Biochemist: The target is a Cupin 2 conserved barrel domain protein from Ktedonobacterales: MAIVRATESPRFDLPGVHFFGLLAPGRGSTELCTWRLEVDPVAGANGEPHQLDHEEVFVILEGSLTITIDGQAFDLGAGDALAVPARSLLSVANRTSAKASALVCIQAGFRATMASGEEIGTPPWAV

The starting binder is a nanobody: QVQLVESGGGLVQAGGSLRLSCAASGFTFSNNYMYWYRQAPGKEREWVAAIFDGDSSLRYADSVKGRFTISRDNAKNTVYLQMNSLKPEDTAVYYCNVLFIDPDGKLRSYWGQGTQVTVSA

Here is the predicted structure of the unmutated complex.
Amino acid sequence: MAIVRATESPRFDLPGVHFFGLLAPGRGSTELCTWRLEVDPVAGANGEPHQLDHEEVFVILEGSLTITIDGQAFDLGAGDALAVPARSLLSVANRTSAKASALVCIQAGFRATMASGEEIGTPPWAV
Amino acid sequence: QVQLVESGGGLVQAGGSLRLSCAASGFTFSNNYMYWYRQAPGKEREWVAAIFDGDSSLRYADSVKGRFTISRDNAKNTVYLQMNSLKPEDTAVYYCNVLFIDPDGKLRSYWGQGTQVTVSA
């Protein structure tokens, strides 16, 4: 059993996109990772497409996100959920003027790879 | 650029110890996560340990907690993995990995070539 308090969540920032680590193997979980994602207004379009070796779930908490899977865009609003298949090319954007946030869940130990084939490994918010 | 070179692997009996080193160059050693991964024959590469510069935030996989210790020496641009109470199932190639955010705000990842650890029964 593990509890991660929001006030203890490690934060990682890319331009326009913010990751807040929750459950992870390094924070007491064994099978699943979770983090909170925040995407600034009109941001995320500069993110490079990537793929993950496990299914990734998004649950939209606030605002709206456009999630592109293998070149096809899907608009999601608060309360919506999406499962991204393993090895699908993925990018996330907020095309609106309001901040958007989502809960993300994926199998522990997952590895990320860029569209170029460069292996990233497990992001720091997920360990 | 970026270069990571692992060393310190070898053959050791079960219950023994080894200390792996990863010498890093070609990037600012601060503002990054340094990782150890391992890959046993026929298996997927798996995360072992992580250390974040500046705060000693340490993370370990459950299979190595209490036996392995990650540390870093910024003066030598080197990260270490002290492996105690080694078991045959620790046999693997051990890789050093760095993730950092470059000046343009992009996440970058680099891997070493690996060092073999073999633990005999």

How does it sit?

Structural biologist: Every structure and binding outcome here is predicted by a model, not measured. Numbering is sequential along each chain, not by an antibody scheme.

The nanobody lies along the target loop from Glu119 to Val127. Its Tyr35 and Tyr37 hydrogen-bond to the backbone of target Thr122, and its Tyr33 rests against target Phe12 and Pro124. CDR3 covers target Ile120 and Leu14, while the framework adds packing and salt bridges. This design is our first baseline.

Biochemist: What does serine 109 to alanine do in CDR3?

Structural biologist: Predicted binding is sharply reduced. Ser109 touches target Ile120 and hydrogen-bonds to the backbone there and at Glu119. Losing the hydroxyl may matter, but the variant has no reliable placement to confirm that.

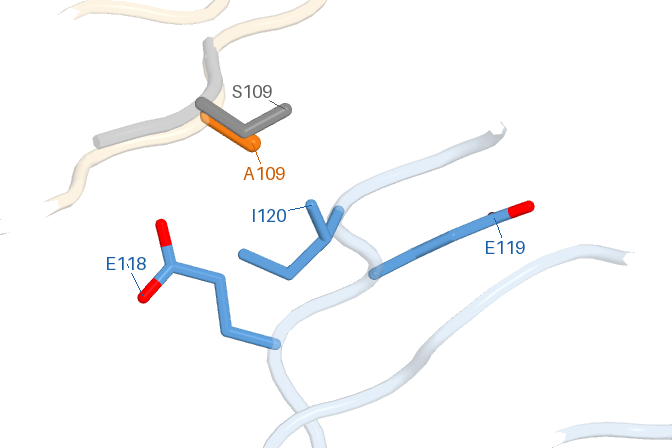
Serine 109 to alanine overlaid on the earlier pose, with the old side chain gray, the new one orange, and target Glu118, Glu119 and Ile120 blue. Each close-up shows one of several predicted models, with close polar atoms joined by dashes; only those that persist from model to model count as bonds in the text.

Biochemist: And that edit together with aspartate 102 to threonine?

Structural biologist: Predicted binding is improved, and both edits enter the baseline. Ala109 sits against target Ile120, and its backbone hydrogen-bonds to Glu118. CDR3 position 102 has no stable target contact before or after, so the contacts don't explain why threonine rescues the alanine variant.

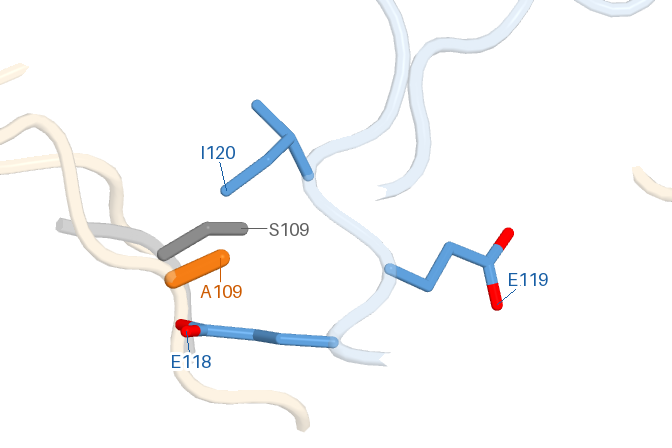
Serine 109 to alanine beside target Glu118, Glu119 and Ile120.

Biochemist: What about tyrosine 33 to tryptophan with alanine 109 to serine?

Structural biologist: That pair is far inferior by the score. It cannot be placed with confidence. Tryptophan may be too bulky where CDR1 meets target Phe12 and Pro124, but either edit could be responsible.

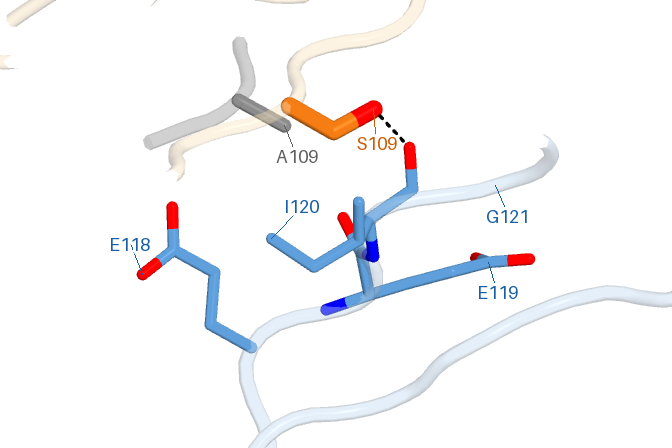
Alanine 109 to serine with target residues Glu118 through Gly121.

Biochemist: How does the binder's aspartate 53 to serine fare?

Structural biologist: It is expected to help, and joins the baseline. Neither residue at this CDR2 position steadily touches the target. Removing a negative charge might suit an acidic site, though no contact shows it.

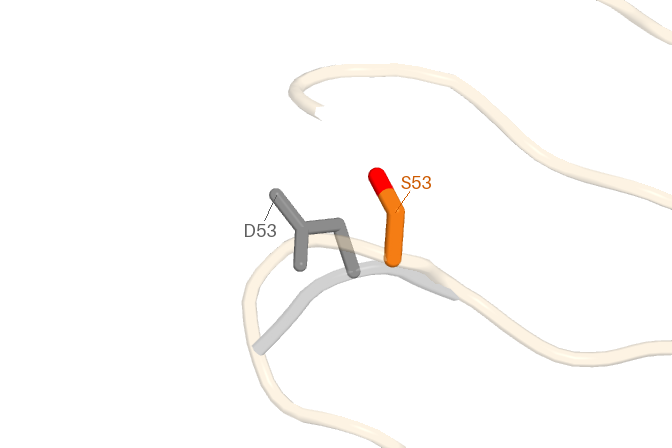
Aspartate 53 to serine, with no target residue close enough to draw.

Biochemist: Tyrosine 35 to methionine, plus glycine 105 to phenylalanine?

Structural biologist: Predicted binding is greatly reduced. Methionine cannot reproduce Tyr35's hydrogen bond to target Thr122, and phenylalanine adds bulk where CDR3 grazes target Leu14 and Pro15. With two edits and no trustworthy pose, the cause stays open.

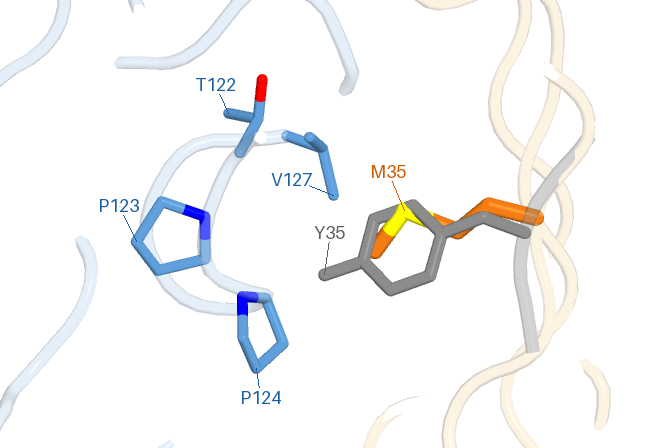
Tyrosine 35 to methionine near target Thr122, Pro123, Pro124 and Val127.

Biochemist: What if the edit is glycine 105 to alanine?

Structural biologist: It is inferior by the score. Alanine packs against target Pro15, which glycine only brushes, so added contact is no guarantee. The binder loop may need glycine's flexibility or small size.

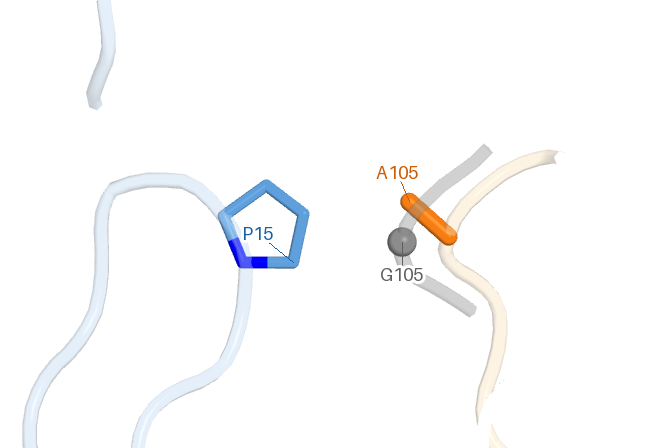
Glycine 105 to alanine next to target Pro15.

Biochemist: And alanine 109 to serine by itself?

Structural biologist: This step is expected to hurt badly. Serine still touches target Ile120 and hydrogen-bonds to its backbone, but the bond to Glu118 disappears. Binder Glu44 also loses an unfavorable approach to target Asp53, which may signal a shifted pose. Ala109 stays.

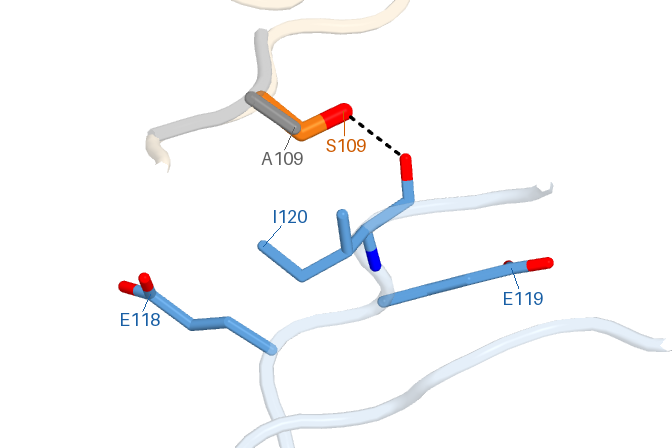
Alanine 109 to serine alongside target Glu118, Glu119 and Ile120.

Biochemist: What happens with tyrosine 33 to lysine?

Structural biologist: Predicted binding is strongly reduced. No convincing complex emerges. Target Phe12 and Pro124 offer nonpolar rings, which probably suit a flat aromatic partner better than a flexible, charged chain.

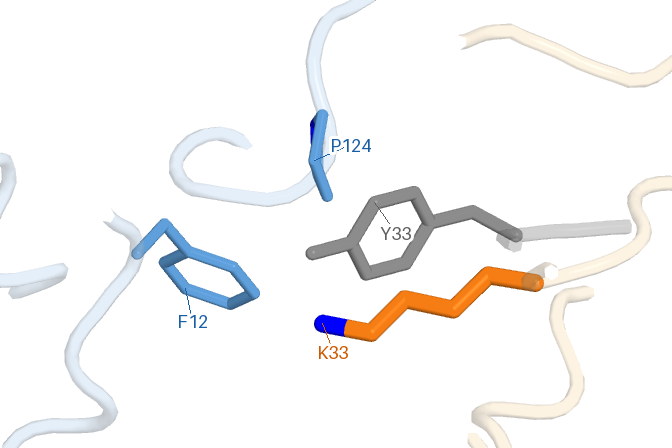
Tyrosine 33 to lysine overlaid on the earlier pose, with target Phe12 and Pro124.

Biochemist: Phenylalanine 52 to isoleucine, with asparagine 97 to methionine?

Structural biologist: By the score, the result is far inferior. In the baseline, CDR2's Phe52 nestles against target Phe12, Pro124 and Val127, while CDR3's Asn97 hardly reaches Ile120. Losing the ring could loosen that hydrophobic cluster, but the new pose is uncertain and neither edit is isolated.

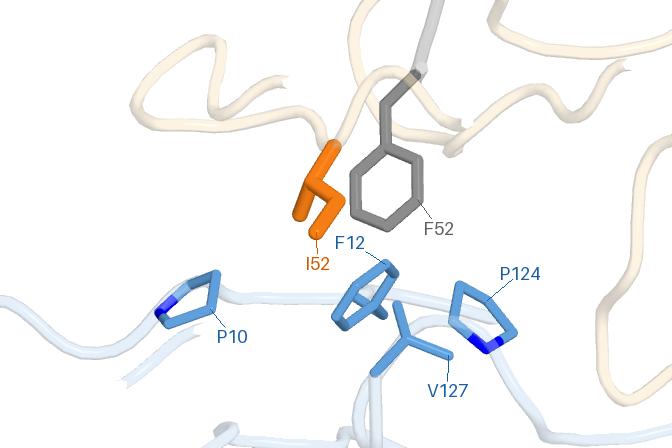
Phenylalanine 52 to isoleucine among target Pro10, Phe12, Pro124 and Val127.

Biochemist: How about tyrosine 33 to phenylalanine and leucine 99 to phenylalanine?

Structural biologist: Together they are expected to hurt severely. Position 33 keeps its ring but loses its hydroxyl, and position 99 grows where CDR3 meets target Ile120. Either might explain why the model finds no dependable fit.

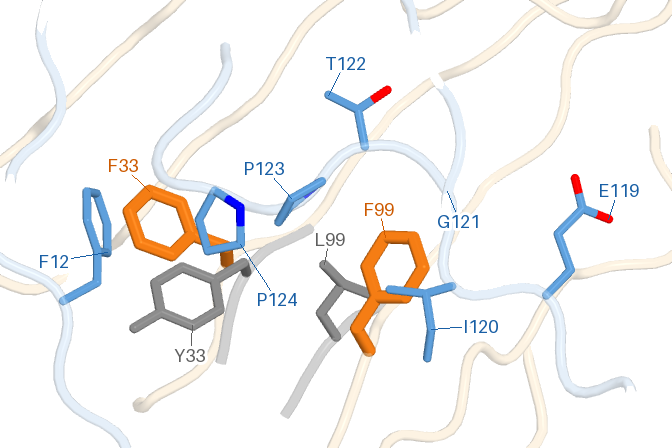
Leucine 99 and tyrosine 33, each changed to phenylalanine and overlaid on the earlier pose, with target Phe12 and Glu119 through Pro124.

Biochemist: And asparagine 32 to tyrosine with alanine 109 to serine?

Structural biologist: Predicted binding is much reduced. Asn32 in CDR1 has no lasting target contact, whereas Ala109 meets target Glu118 and Ile120. The variant's placement is unresolved. Serine alone already hurts this baseline, so the step says little about tyrosine.

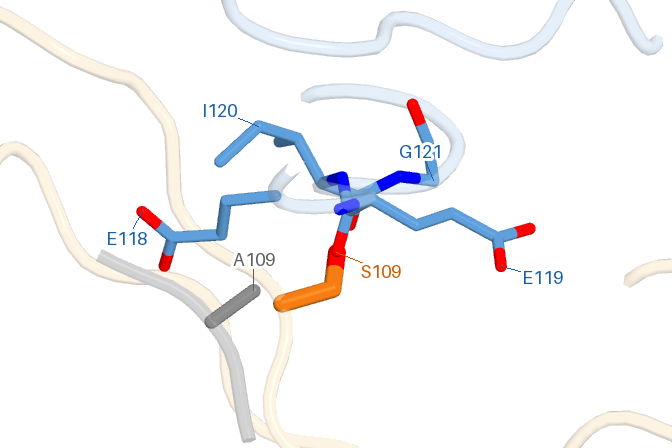
Alanine 109 to serine overlaid on the earlier pose, with target Glu118 through Gly121.

Biochemist: What does aspartate 104 to glutamate do?

Structural biologist: It is superior by the score and is carried forward. This CDR3 side chain keeps its charge and lengthens by one carbon. Neither version consistently reaches the target, leaving the gain unexplained.

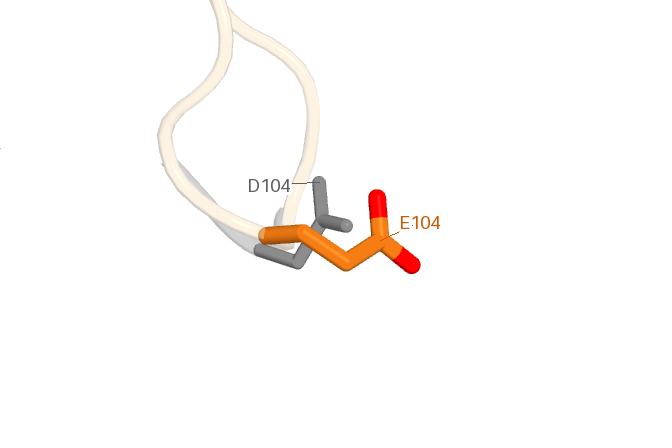
Aspartate 104 to glutamate, with no target residue near enough to show.

Biochemist: Asparagine 31 to threonine?

Structural biologist: Predicted binding is essentially unchanged, so the baseline keeps Asn31. Neither residue gives this CDR1 position a steady target contact. Elsewhere, binder Leu107 loses its packing against target Ile120, without evident cost.

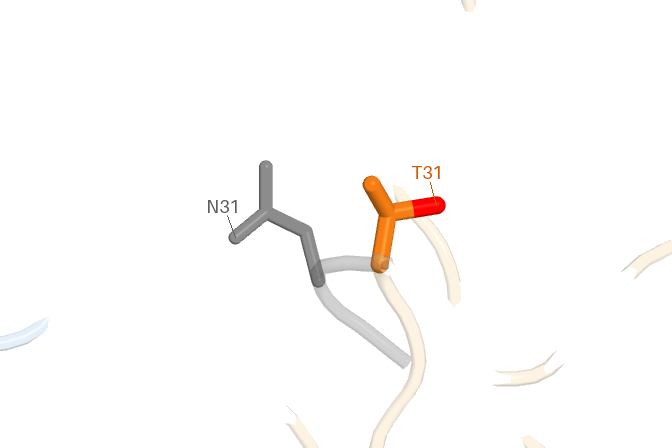
Asparagine 31 to threonine, with no target residue within drawing range.

Biochemist: How does alanine 109 to serine fare with Glu104 present?

Structural biologist: Predicted binding is reduced. Serine retains the bond to target Glu118 and adds hydrogen bonds to the backbone of Glu119 and Ile120. Binder Leu99 gains contact with target Pro124, while Leu107 loses Ile120. Perhaps the extra bonds fail to repay stripping water from the hydroxyl, but that would depend on context, since the starting design prefers serine.

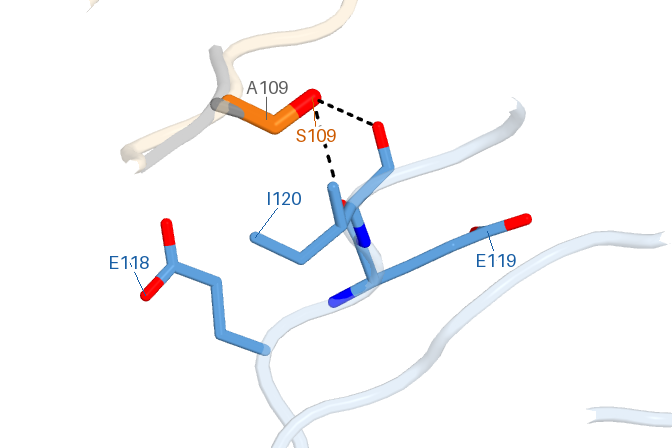
Alanine 109 to serine facing target Glu118, Glu119 and Ile120.

Biochemist: And asparagine 32 to tyrosine alone?

Structural biologist: It is expected to hurt greatly. Asn32 has no regular partner on the target, yet the variant lacks a credible pose. A large ring might disturb CDR1 and neighboring Tyr33, though that is conjecture.

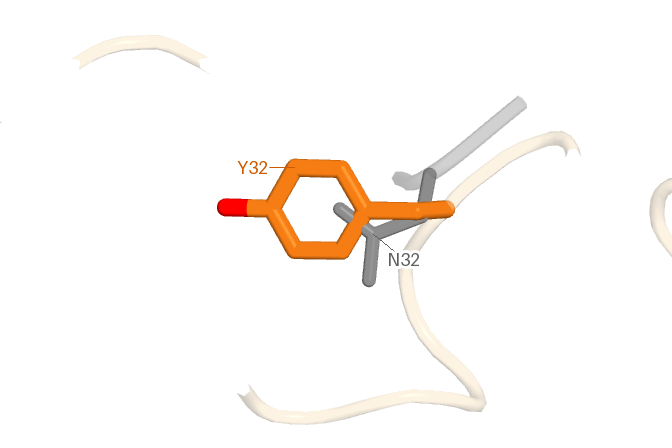
Asparagine 32 to tyrosine overlaid on the earlier pose, with no target residue close enough to draw.

Biochemist: What about leucine 99 to glutamate?

Structural biologist: That is far inferior by the score. Leu99 lies against target Ile120, and the variant settles into no clear position. Burying a charge on that nonpolar surface, near target Glu118 and Glu119, is probably costly.

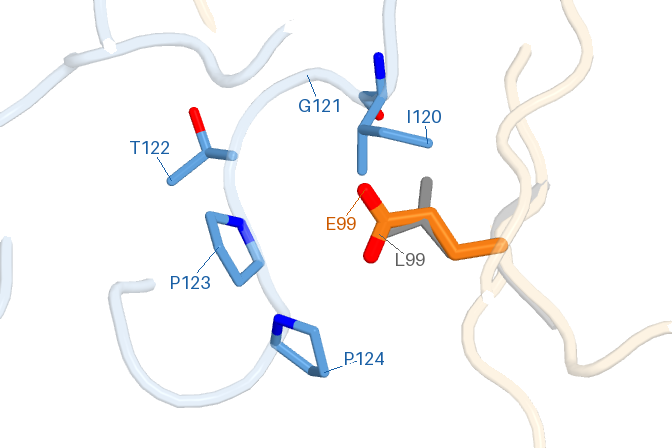
Leucine 99 to glutamate overlaid on the earlier pose, with target Ile120 through Pro124.

Biochemist: And leucine 107 to tyrosine?

Structural biologist: Predicted binding is heavily reduced. Leu107 in CDR3 also leans on target Ile120. A larger, more polar ring may not fit there, although the modelled arrangement is too uncertain to say.

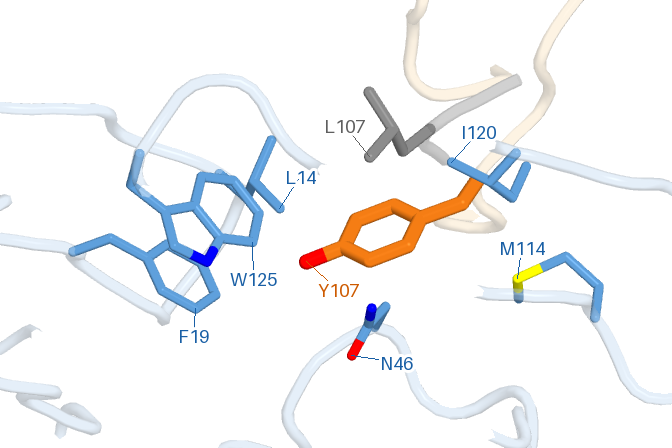
Leucine 107 to tyrosine amid target Leu14, Phe19, Asn46, Met114, Ile120 and Trp125.

Biochemist: Which design comes out best overall?

Structural biologist: The one carrying Ser53, Thr102, Glu104 and Ala109: QVQLVESGGGLVQAGGSLRLSCAASGFTFSNNYMYWYRQAPGKEREWVAAIFSGDSSLRYADSVKGRFTISRDNAKNTVYLQMNSLKPEDTAVYYCNVLFITPEGKLRAYWGQGTQVTVSA

It is far superior to the start by the score, with a moderately confident predicted interface. Of those residues, only Ala109 steadily contacts the target.

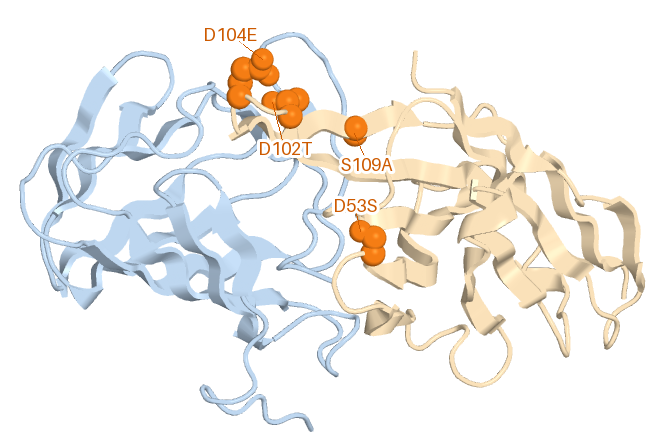
The final complex, with the target pale blue, the binder pale orange, and side chains that differ from the start as orange spheres.

Biochemist: So what does this target want from a binder?

Structural biologist: The predictions favor aromatic residues, binder Tyr33 and Phe52, against target Phe12 and Pro124, and aliphatic ones, Leu99, Leu107 and Ala109, around target Ile120. Alanine's advantage appears only in designs carrying Thr102.

The favored design also hydrogen-bonds to the target loop's backbone through Tyr35, Tyr37 and Trp111, and covers target Gly26 and Val127 with Trp47 and Arg59. Salt bridges join binder Glu44 to target Arg111, Arg45 to Glu119, and Arg108 to Glu48 and Glu118. None of these is tested individually.

The predictions argue against charge at binder positions 33 and 99, tyrosine at 32 or 107, and replacing Gly105. They can reward edits outside the direct contacts, here all replacements of aspartate, while an extra contact or hydrogen bond need not improve predicted binding.